The nanobody covered a mostly helical surface of a transposase from Eikenella, possibly a single domain of the protein. This surface drew together acidic side chains from the early part of the chain and a helix and loop near its end.

Target sequence: MIDSDKELIHNQKLLQTISGVGKTTAAWLLSVLVDIDKFENSKKLISYLGLSPVIKDSGTSVRQAKISKMGDKKVRKALYYPARAACLRSKLWRPWFEQKIKQGKHPKQVYILMMCKIVKYAYAVIKTGQPFDENRHKPA

Starting nanobody: QVQLVESGGGLVQAGGSLRLSCAASGFTLDTGRLAWYRQAPGKEREWVAAIELGSGSTKYADSVKGRFTISRDNAKNTVYLQMNSLKPEDTAVYYCYVYDGGQYWGQGTQVTVSA

This is the structural model for those sequences.
């Protein structure tokens, strides 16, 4: 009991190291990540949450990046506006957001991509036990 | 570079025991999570057990609780899966798994439990 409480507090602090993730968002992510071991990778977790990144090979519009399935309302409540705030205000994510806009992406689709990035990094910090590192997470 | 090597699999009769080992290199087993998965013929790979290395906290799938125990030896950088009271439905290839910037799977070790 005490050991599981300490693990939760530690993991909540790890999640908050992700740029754009505050206390409320970290708590929600923890509630999902208690089952992290059932997901072999973050892509399976993202799919479970109903997030659909843009499909590159089809050449279809950005509207293919969408929220669907079981997590529709809960995912929007928990992640959409933190992701939007991260895109618009985070020193780290604002340049990435602007680059996506220059590439022709619609802002709403980029917010969904940011939701996916937040989930990806949440998965990584819990799996590795290491805080988010801006330098390790820059695009190659 | 992270490498995981499983060992300890084999053929055993129902009710028997085996101990699997996962020896890690290029990764220190002191933080993060290590998990065991298994894949039976014709089935999807499934999670079996995990250890949070910083706290030592362990979790088990319902199908193995009370029969399997995960432990570690930090001096040998190795995690173990003790499997007791084995059943034919435990027959599978067992994999250890670590995520560290990417997915790292061992090559797997076969466990066969005969009736």
């Amino acid at each position: 009991m005490i050991d599981s409480d300490k693990e939760l507090i530690h993991n909540q602090k790890l999640l908050q190291t992700i740029s754009g993730v505050g206390k409320t968002t970290a708590a929600w992510l923890l509630s999902v990540l208690v089952d992290i071991d059932k997901f072999e990778n973050s892509k399976k977790l993202i799919s479970y949450l109903g997030l659909s990144p843009v499909i590159k090979d089809s050449g279809t519009s950005v509207r293919q990046a969408k929220i669907s399935k079981m997590g529709d309302k809960k995912v929007r409540k928990a992640l959409y506006y933190p992701a939007r705030a991260a895109c618009l205000r985070s020193k780290l994510w604002r340049p990435w957001f602007e680059q996506k806009i220059k590439q022709g992406k619609h802002p709403k689709q980029v917010y969904i991509l940011m939701m996916c990035k937040i989930v990806k990094y949440a998965y990584a910090v819990i799996k590795t036990g290491q805080p988010f590192d801006e330098n390790r997470h820059k695009p190659a | 570079q992270v490498q995981l090597v499983e060992s300890g699999g084999g053929l055993v009769q129902a009710g028997g025991s085996l101990r699997l080992s996962c020896a890690a290199s290029g990764f220190t087993l002191d933080t993060g999570r290590l998990a065991w998965y298994r894949q039976a013929p014709g089935k999807e790979r499934e999670w079996v057990a995990a250890i949070e290395l910083g706290s030592g906290s362990t979790k088990y799938a319902d199908s193995v609780k009370g029969r399997f125990t995960i432990s570690r030896d930090n001096a040998k950088n190795t995690v173990y899966l003790q499997m007791n009271s084995l059943k034919p439905e435990d027959t599978a290839v067992y994999y250890c798994y670590v995520y560290d910037g990417g997915q790292y799977w061992g090559q797997g070790t076969q466990v066969t439990v005969s009736a």

All structures and effects on binding described here were computed, and however reasonable they look, none was measured. Numbering runs sequentially along each chain, without an antibody scheme, and residues are the nanobody's unless assigned to the target. A script chose each step's mutations and applied them to the template, the best design so far.

## Step 1: Gly32Ala+Tyr97Phe+Asp100Trp

Gly32 in CDR1 made a backbone-to-backbone hydrogen bond with target Thr128. In CDR3, Tyr97 hydrogen-bonded to the backbone of target Glu40, and Asp100 grazed target Thr128. The combination was expected to hurt binding badly. The variant could not be placed reliably, so no single mutation could be blamed.

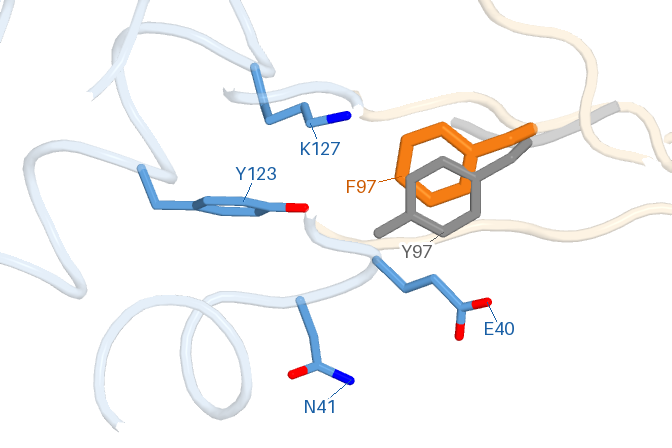
Tyr97Phe overlaid on the template's pose near target Glu40, Asn41, Tyr123 and Lys127, with the old side chain gray, the new one orange and target residues blue. These views use one predicted model apiece and draw its polar contacts as dashes; only those that persist from model to model count as bonds in the text.

## Step 2: Gly32Arg+Tyr97Glu+Asp100Ser

The same positions, facing target Thr128 and Glu40, received charged or polar side chains. This set was expected to hurt. Glu97 formed a salt bridge with target Lys127, and framework Glu44 another with target Lys44, but Arg32 and Ser100 found no stable partner. Thr31, Arg33 and Ser57 lost hydrogen bonds to target Thr128, Lys127 and Glu7, respectively. The new charge pairs apparently could not offset a loosened CDR1.

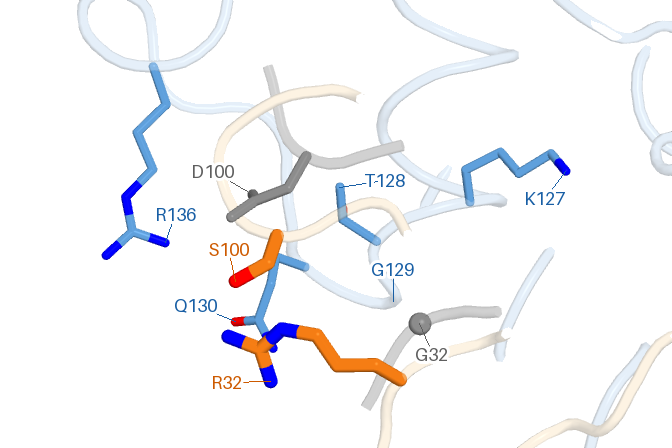
Gly32Arg and Asp100Ser beside target Lys127, Thr128, Gly129, Gln130 and Arg136.

## Step 3: Gly32Asn+Ser55Asn+Tyr99His+Gln103Asp

Gly32 bonded to target Thr128, and Ser55 in CDR2 brushed target Glu7. In CDR3, Tyr99 lay against target Tyr123, Ala124, Lys127 and Thr128, and Gln103 against target Asn41. Together the mutations were expected to hurt severely. No dependable pose emerged. Shrinking the well-packed Tyr99 ring was one possible cause.

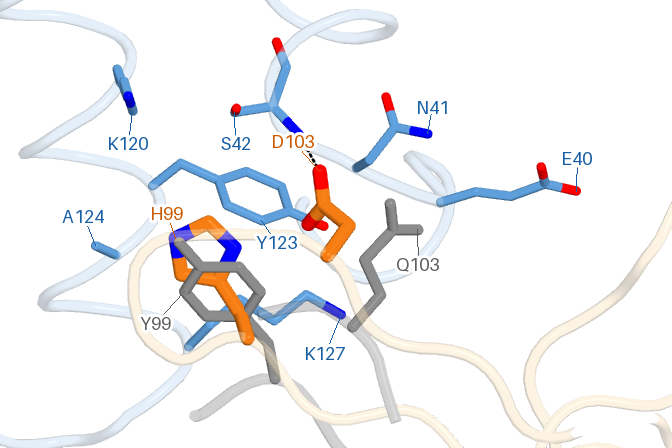
Tyr99His and Gln103Asp near target Glu40, Asn41, Tyr123, Ala124 and Lys127.

## Step 4: Glu52Asn+Asp100Trp+Gln103Asn

Glu52 in CDR2 rested against target Glu7, acid beside acid. Asp100 hardly reached target Thr128, and Gln103 leaned on target Asn41. These mutations were expected to help, and the variant became the template. Asn52 hydrogen-bonded to target Glu7 and Trp100 packed against target Thr128, while Asn103 kept only light contact. Ser55 and Tyr97 gained hydrogen bonds to target Glu7 and Tyr123, respectively. Relieved charge repulsion and added aromatic packing were both plausible contributors.

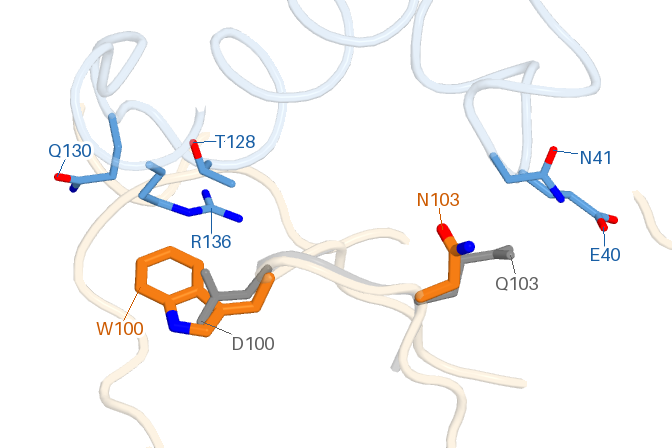
Gln103Asn and Asp100Trp with target Glu40, Asn41, Thr128, Gln130 and Arg136.

## Step 5: Ser57His

Ser57 in CDR2 hydrogen-bonded to target Glu7. Histidine there was expected to hurt. It bonded to target Ser4 as well as Glu7, but Ser55 lost its bond to target Glu7 and Arg33 its packing against target Lys127. The larger ring may have reached its new partner at its neighbours' expense.

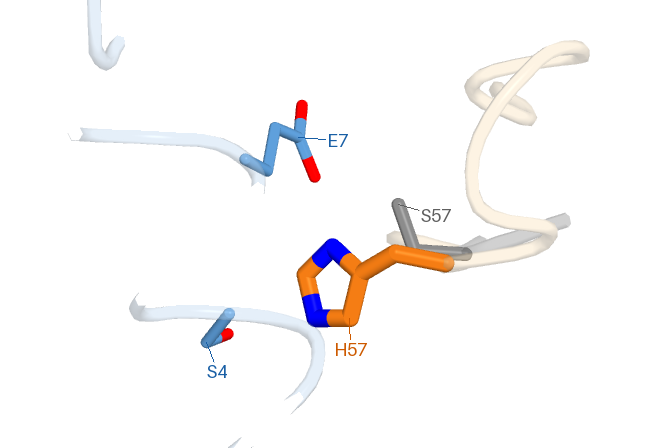
Ser57His beside target Ser4 and Glu7.

## Step 6: Gly32Ala+Tyr99Thr+Trp100Phe

Gly32, Tyr99 and Trp100 all met target Thr128, with Tyr99 also covering target Tyr123, Ala124 and Lys127. The prediction was that the set would hurt heavily. The binding arrangement became uncertain, perhaps because both CDR3 aromatics had been replaced by smaller side chains.

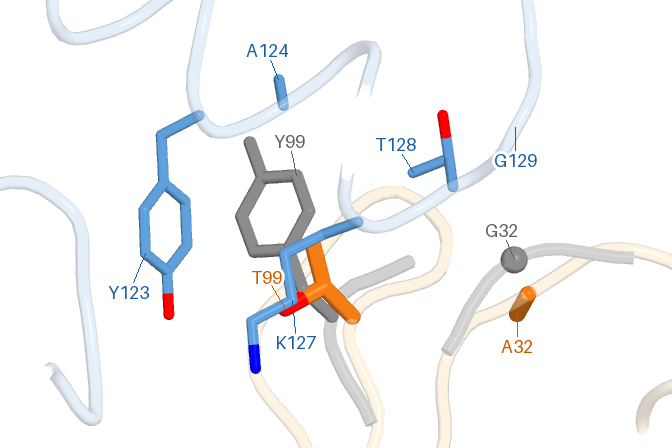
Tyr99Thr and Gly32Ala near target Tyr123, Ala124, Lys127, Thr128 and Gly129.

## Step 7: Gly32Ala

Gly32, with its backbone bond to target Thr128, was now changed alone. The added methyl group was expected to help, and Ala32 entered the template. It only skimmed target Lys127 and Thr128, without the backbone bond, but neighbouring Thr31 gained packing against target Gly129 and a hydrogen bond to target Gln130. Ala50 eased away from target Asp37, and Ser55 lost its bond to target Glu7. Alanine, less flexible than glycine, may have settled CDR1 in a better position. It was thus unlikely to have been the sole problem in steps 1 and 6.

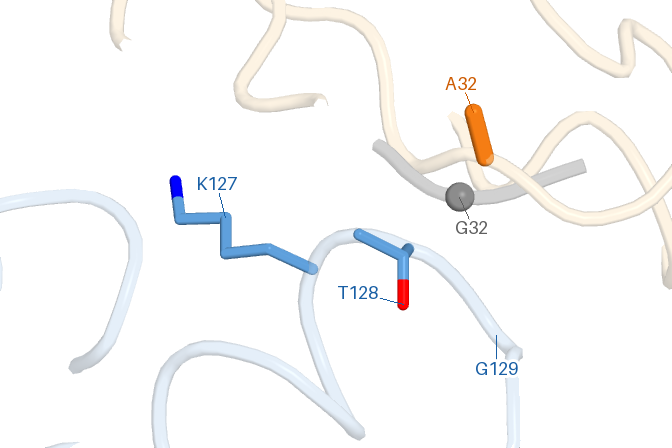
Gly32Ala beside target Lys127, Thr128 and Gly129.

## Step 8: Thr31Asn+Arg33Lys+Tyr99Arg+Trp100Phe

Thr31 held target Thr128, Gly129 and Gln130. Arg33 formed salt bridges with target Glu7 and Asp37 and a backbone bond with target Lys127. Tyr99 covered the helix around target Ala124, and Trp100 lay on target Thr128 and Gln130. Replacing them was expected to hurt greatly, and no trustworthy pose remained. Lysine kept the charge at position 33 but lacked arginine's broad bonding group, one of several possible losses.

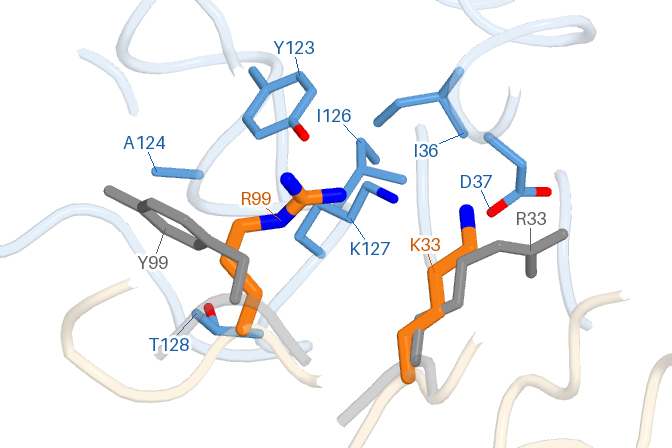
Tyr99Arg and Arg33Lys overlaid on the template's pose near target Asp37, Tyr123, Ala124, Lys127 and Thr128.

## Step 9: Ala50His

Ala50 in CDR2 made only glancing contact with target Asp37. This single mutation was expected to hurt badly, leaving no reliable pose. Arg33, Tyr37 and Trp47 already surrounded that target aspartate, so there was probably little room for a ring.

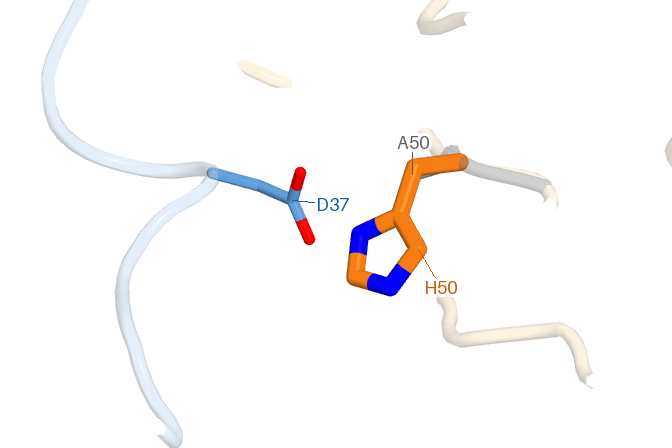
Ala50His overlaid on the template's pose beside target Asp37.

## Step 10: Ser57Gly

This mutation removed the Ser57 side chain, at a position that hydrogen-bonded to target Glu7. It was expected to hurt severely. The complex could no longer be modelled with confidence. Glycine may have both cost that bond and loosened CDR2. Together with step 5, this suggested a preference for a small polar side chain.

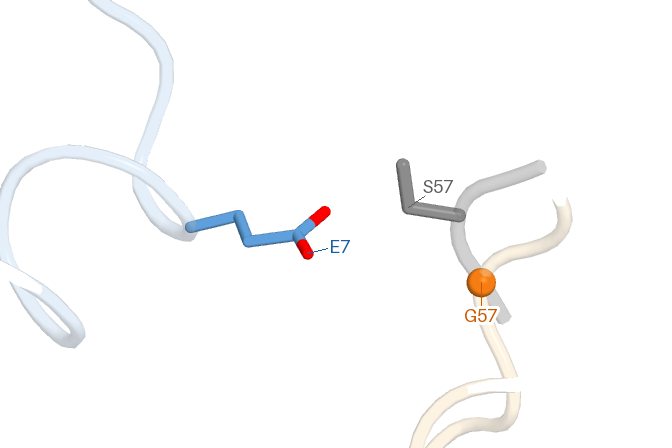
Ser57Gly beside target Glu7.

## Step 11: Arg33Ile+Ser55Asp+Tyr97Phe+Asn103Val

Arg33 bridged target Glu7 and Asp37, and Tyr97 hydrogen-bonded to target Glu40 and Tyr123. Ser55 lay loosely by target Glu7, and Asn103 by target Glu40 and Asn41. The group was expected to hurt by a wide margin, and no credible pose was found. Removing a positive charge while adding a negative one near target Glu7 offered a likely explanation.

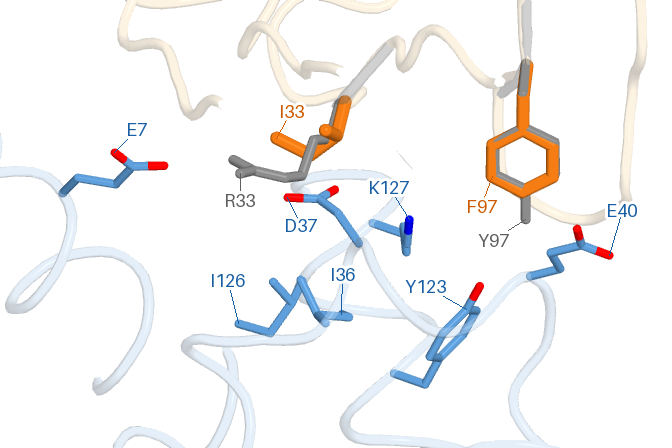
Arg33Ile and Tyr97Phe overlaid on the template's pose near target Glu7, Asp37, Glu40, Tyr123 and Lys127.

## Step 12: Thr28Phe

Thr28 in CDR1 scarcely touched target Gln130. Phenylalanine was expected to hurt considerably. The nanobody shifted, Phe28 found no lasting contact, and Thr31 lost its hold on target Thr128, Gly129 and Gln130. A bulky side chain at the rim seemed able to dislodge contacts further in.

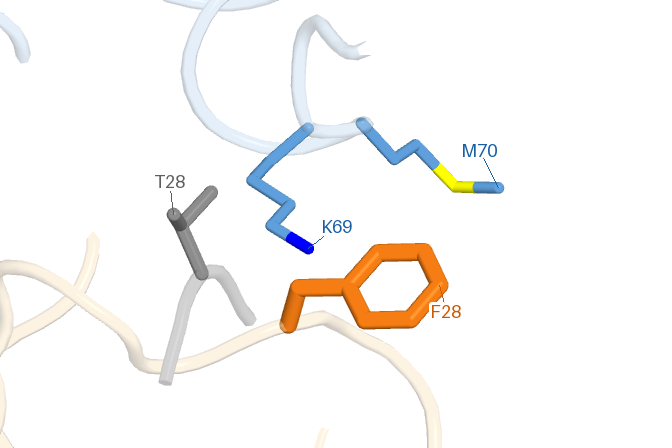
Thr28Phe near target Lys69 and Met70, with the previous nanobody overlaid on the new pose.

## Step 13: Leu29Ile+Ser55Val+Tyr97Phe+Asn103Asp

Leu29 in CDR1 had no consistent target contact. Ser55 brushed target Glu7, Tyr97 bonded to target Glu40 and Tyr123, and Asn103 brushed target Glu40 and Asn41. The combination was expected to help and was carried forward as the template. Val55 packed against target Glu7 and His10, and Ser57 gained contact with target Asp3. Ile29 stayed clear of the target, while Phe97 and Asp103 touched it only lightly. Closer CDR2 packing was the most visible explanation, though it was not isolated. The Tyr97 hydrogen bonds appeared dispensable in this setting.

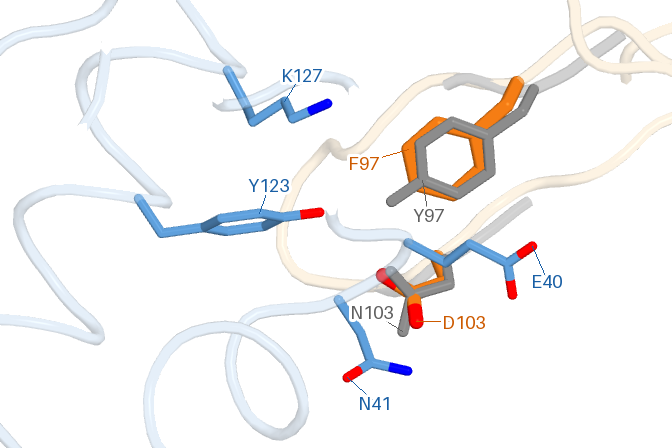
Tyr97Phe and Asn103Asp near target Glu40, Asn41, Tyr123 and Lys127.

## Step 14: Ala32Gly+Val55Thr+Ser57Gly+Trp100Leu

Ala32 skimmed target Lys127 and Thr128, and Val55 rested on target Glu7 and His10. Ser57 engaged target Asp3 and Glu7, and Trp100 covered target Thr128 and Gln130. These changes were expected to hurt sharply. Gly32 regained its backbone bond, but Thr31 lost its packing against target Gly129. Thr55 held only target His10, and Gly57 and Leu100 made slight contact. Packing had thinned in every CDR, and the glycine substitutions agreed with the preferences seen in steps 7 and 10.

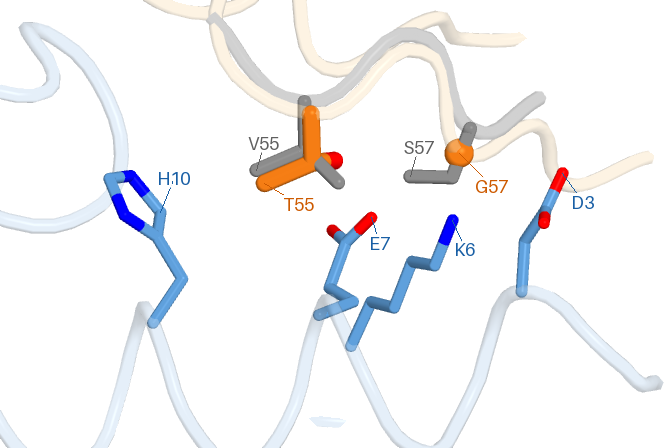
Val55Thr and Ser57Gly beside target Asp3, Lys6, Glu7 and His10.

## Step 15: Arg33Asp+Ala50Arg+Tyr99Ser+Trp100Tyr

Arg33 paired with target Glu7 and Asp37, with Ala50 close to the latter. Tyr99 and Trp100 spanned target residues from Tyr123 to Gln130. The set was expected to hurt badly, and its pose was unresolved. Asp33 would have faced like charges, Arg50 may have been crowded, and Ser99 offered no ring to pack.

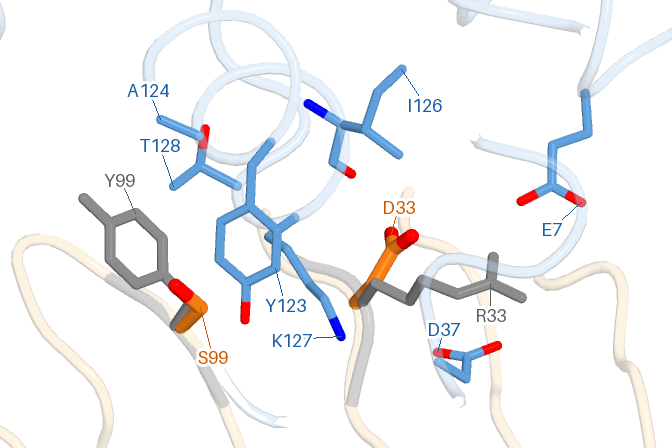
Arg33Asp and Tyr99Ser overlaid on the template's pose near target Glu7, Asp37, Tyr123, Ala124, Lys127 and Thr128.

## Step 16: Lys59Ser+Tyr99Ala+Asp103Gln

Lys59 in CDR2 bonded to the backbone of target Val34 and formed a salt bridge with target Asp35. Tyr99 covered target Tyr123, Ala124, Lys127 and Thr128, and Asp103 grazed target Glu40 and Asn41. Here the mutations were expected to hurt greatly. Ser59 merely brushed target Asp37, Ala99 retained only target Lys127, and Gln103 remained peripheral. The lost charge pair and aromatic packing probably shared the blame.

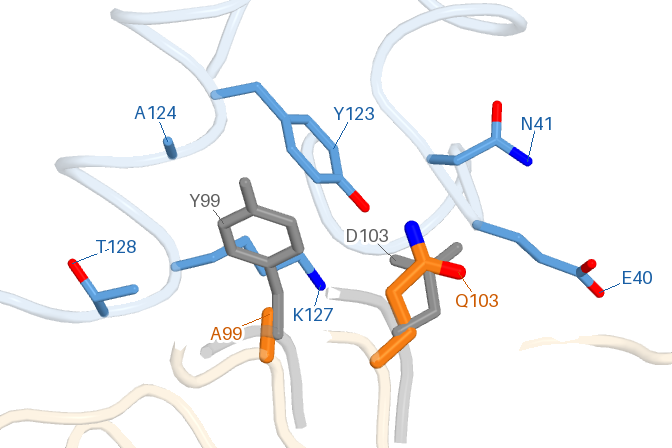
Tyr99Ala and Asp103Gln near target Glu40, Asn41, Tyr123, Ala124, Lys127 and Thr128.

## The resulting design

The best design came from step 13 and carried Leu29Ile+Gly32Ala+Glu52Asn+Ser55Val+Tyr97Phe+Asp100Trp+Gln103Asp. Its interface was modelled with confidence, and it was predicted to bind far better than the starting nanobody.

Final sequence: QVQLVESGGGLVQAGGSLRLSCAASGFTIDTARLAWYRQAPGKEREWVAAINLGVGSTKYADSVKGRFTISRDNAKNTVYLQMNSLKPEDTAVYYCFVYWGGDYWGQGTQVTVSA

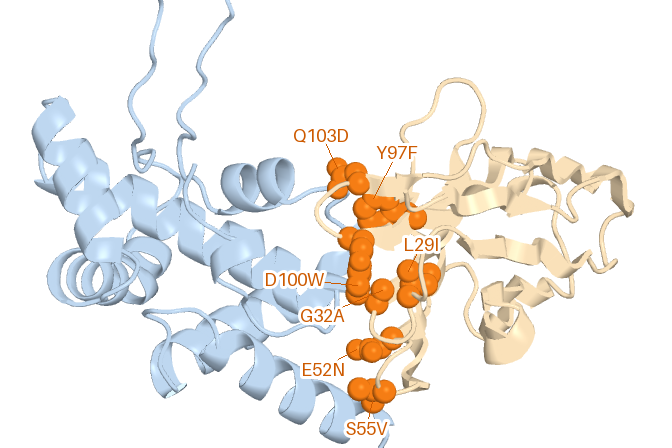
The final complex, with the target pale blue, the nanobody pale orange and the side chains that differ from the start shown as orange spheres.

## What the predictions favored

Against the target's acidic residues, the predictions favored positive charges: Arg33 for target Glu7 and Asp37, Lys59 for target Asp35, and framework Arg45 for target Glu40. Framework Tyr37, Trp47 and Trp105 supported this region but were never varied. Around target Glu7, the preferred side chains were compact and neutral, with Asn52 and Ser57 for hydrogen bonding and Val55 for packing.

On the target's stretch from Tyr123 to Gln130, the predictions favored the large aromatics Tyr99 and Trp100, along with Thr31 and its small neighbour Ala32. Every variant that replaced Arg33 or Tyr99 fared far worse, although each carried other mutations too. Positions 97 and 103 needed no strong contacts in the best design.

The clearest things to avoid, each shown by a single mutation, were a bulky ring at position 28, 50 or 57 and glycine at 57. Alanine was also preferred to glycine at 32, and acids facing target Glu7 looked unfavorable. A new hydrogen bond or salt bridge did not pay off when established contacts were lost with it.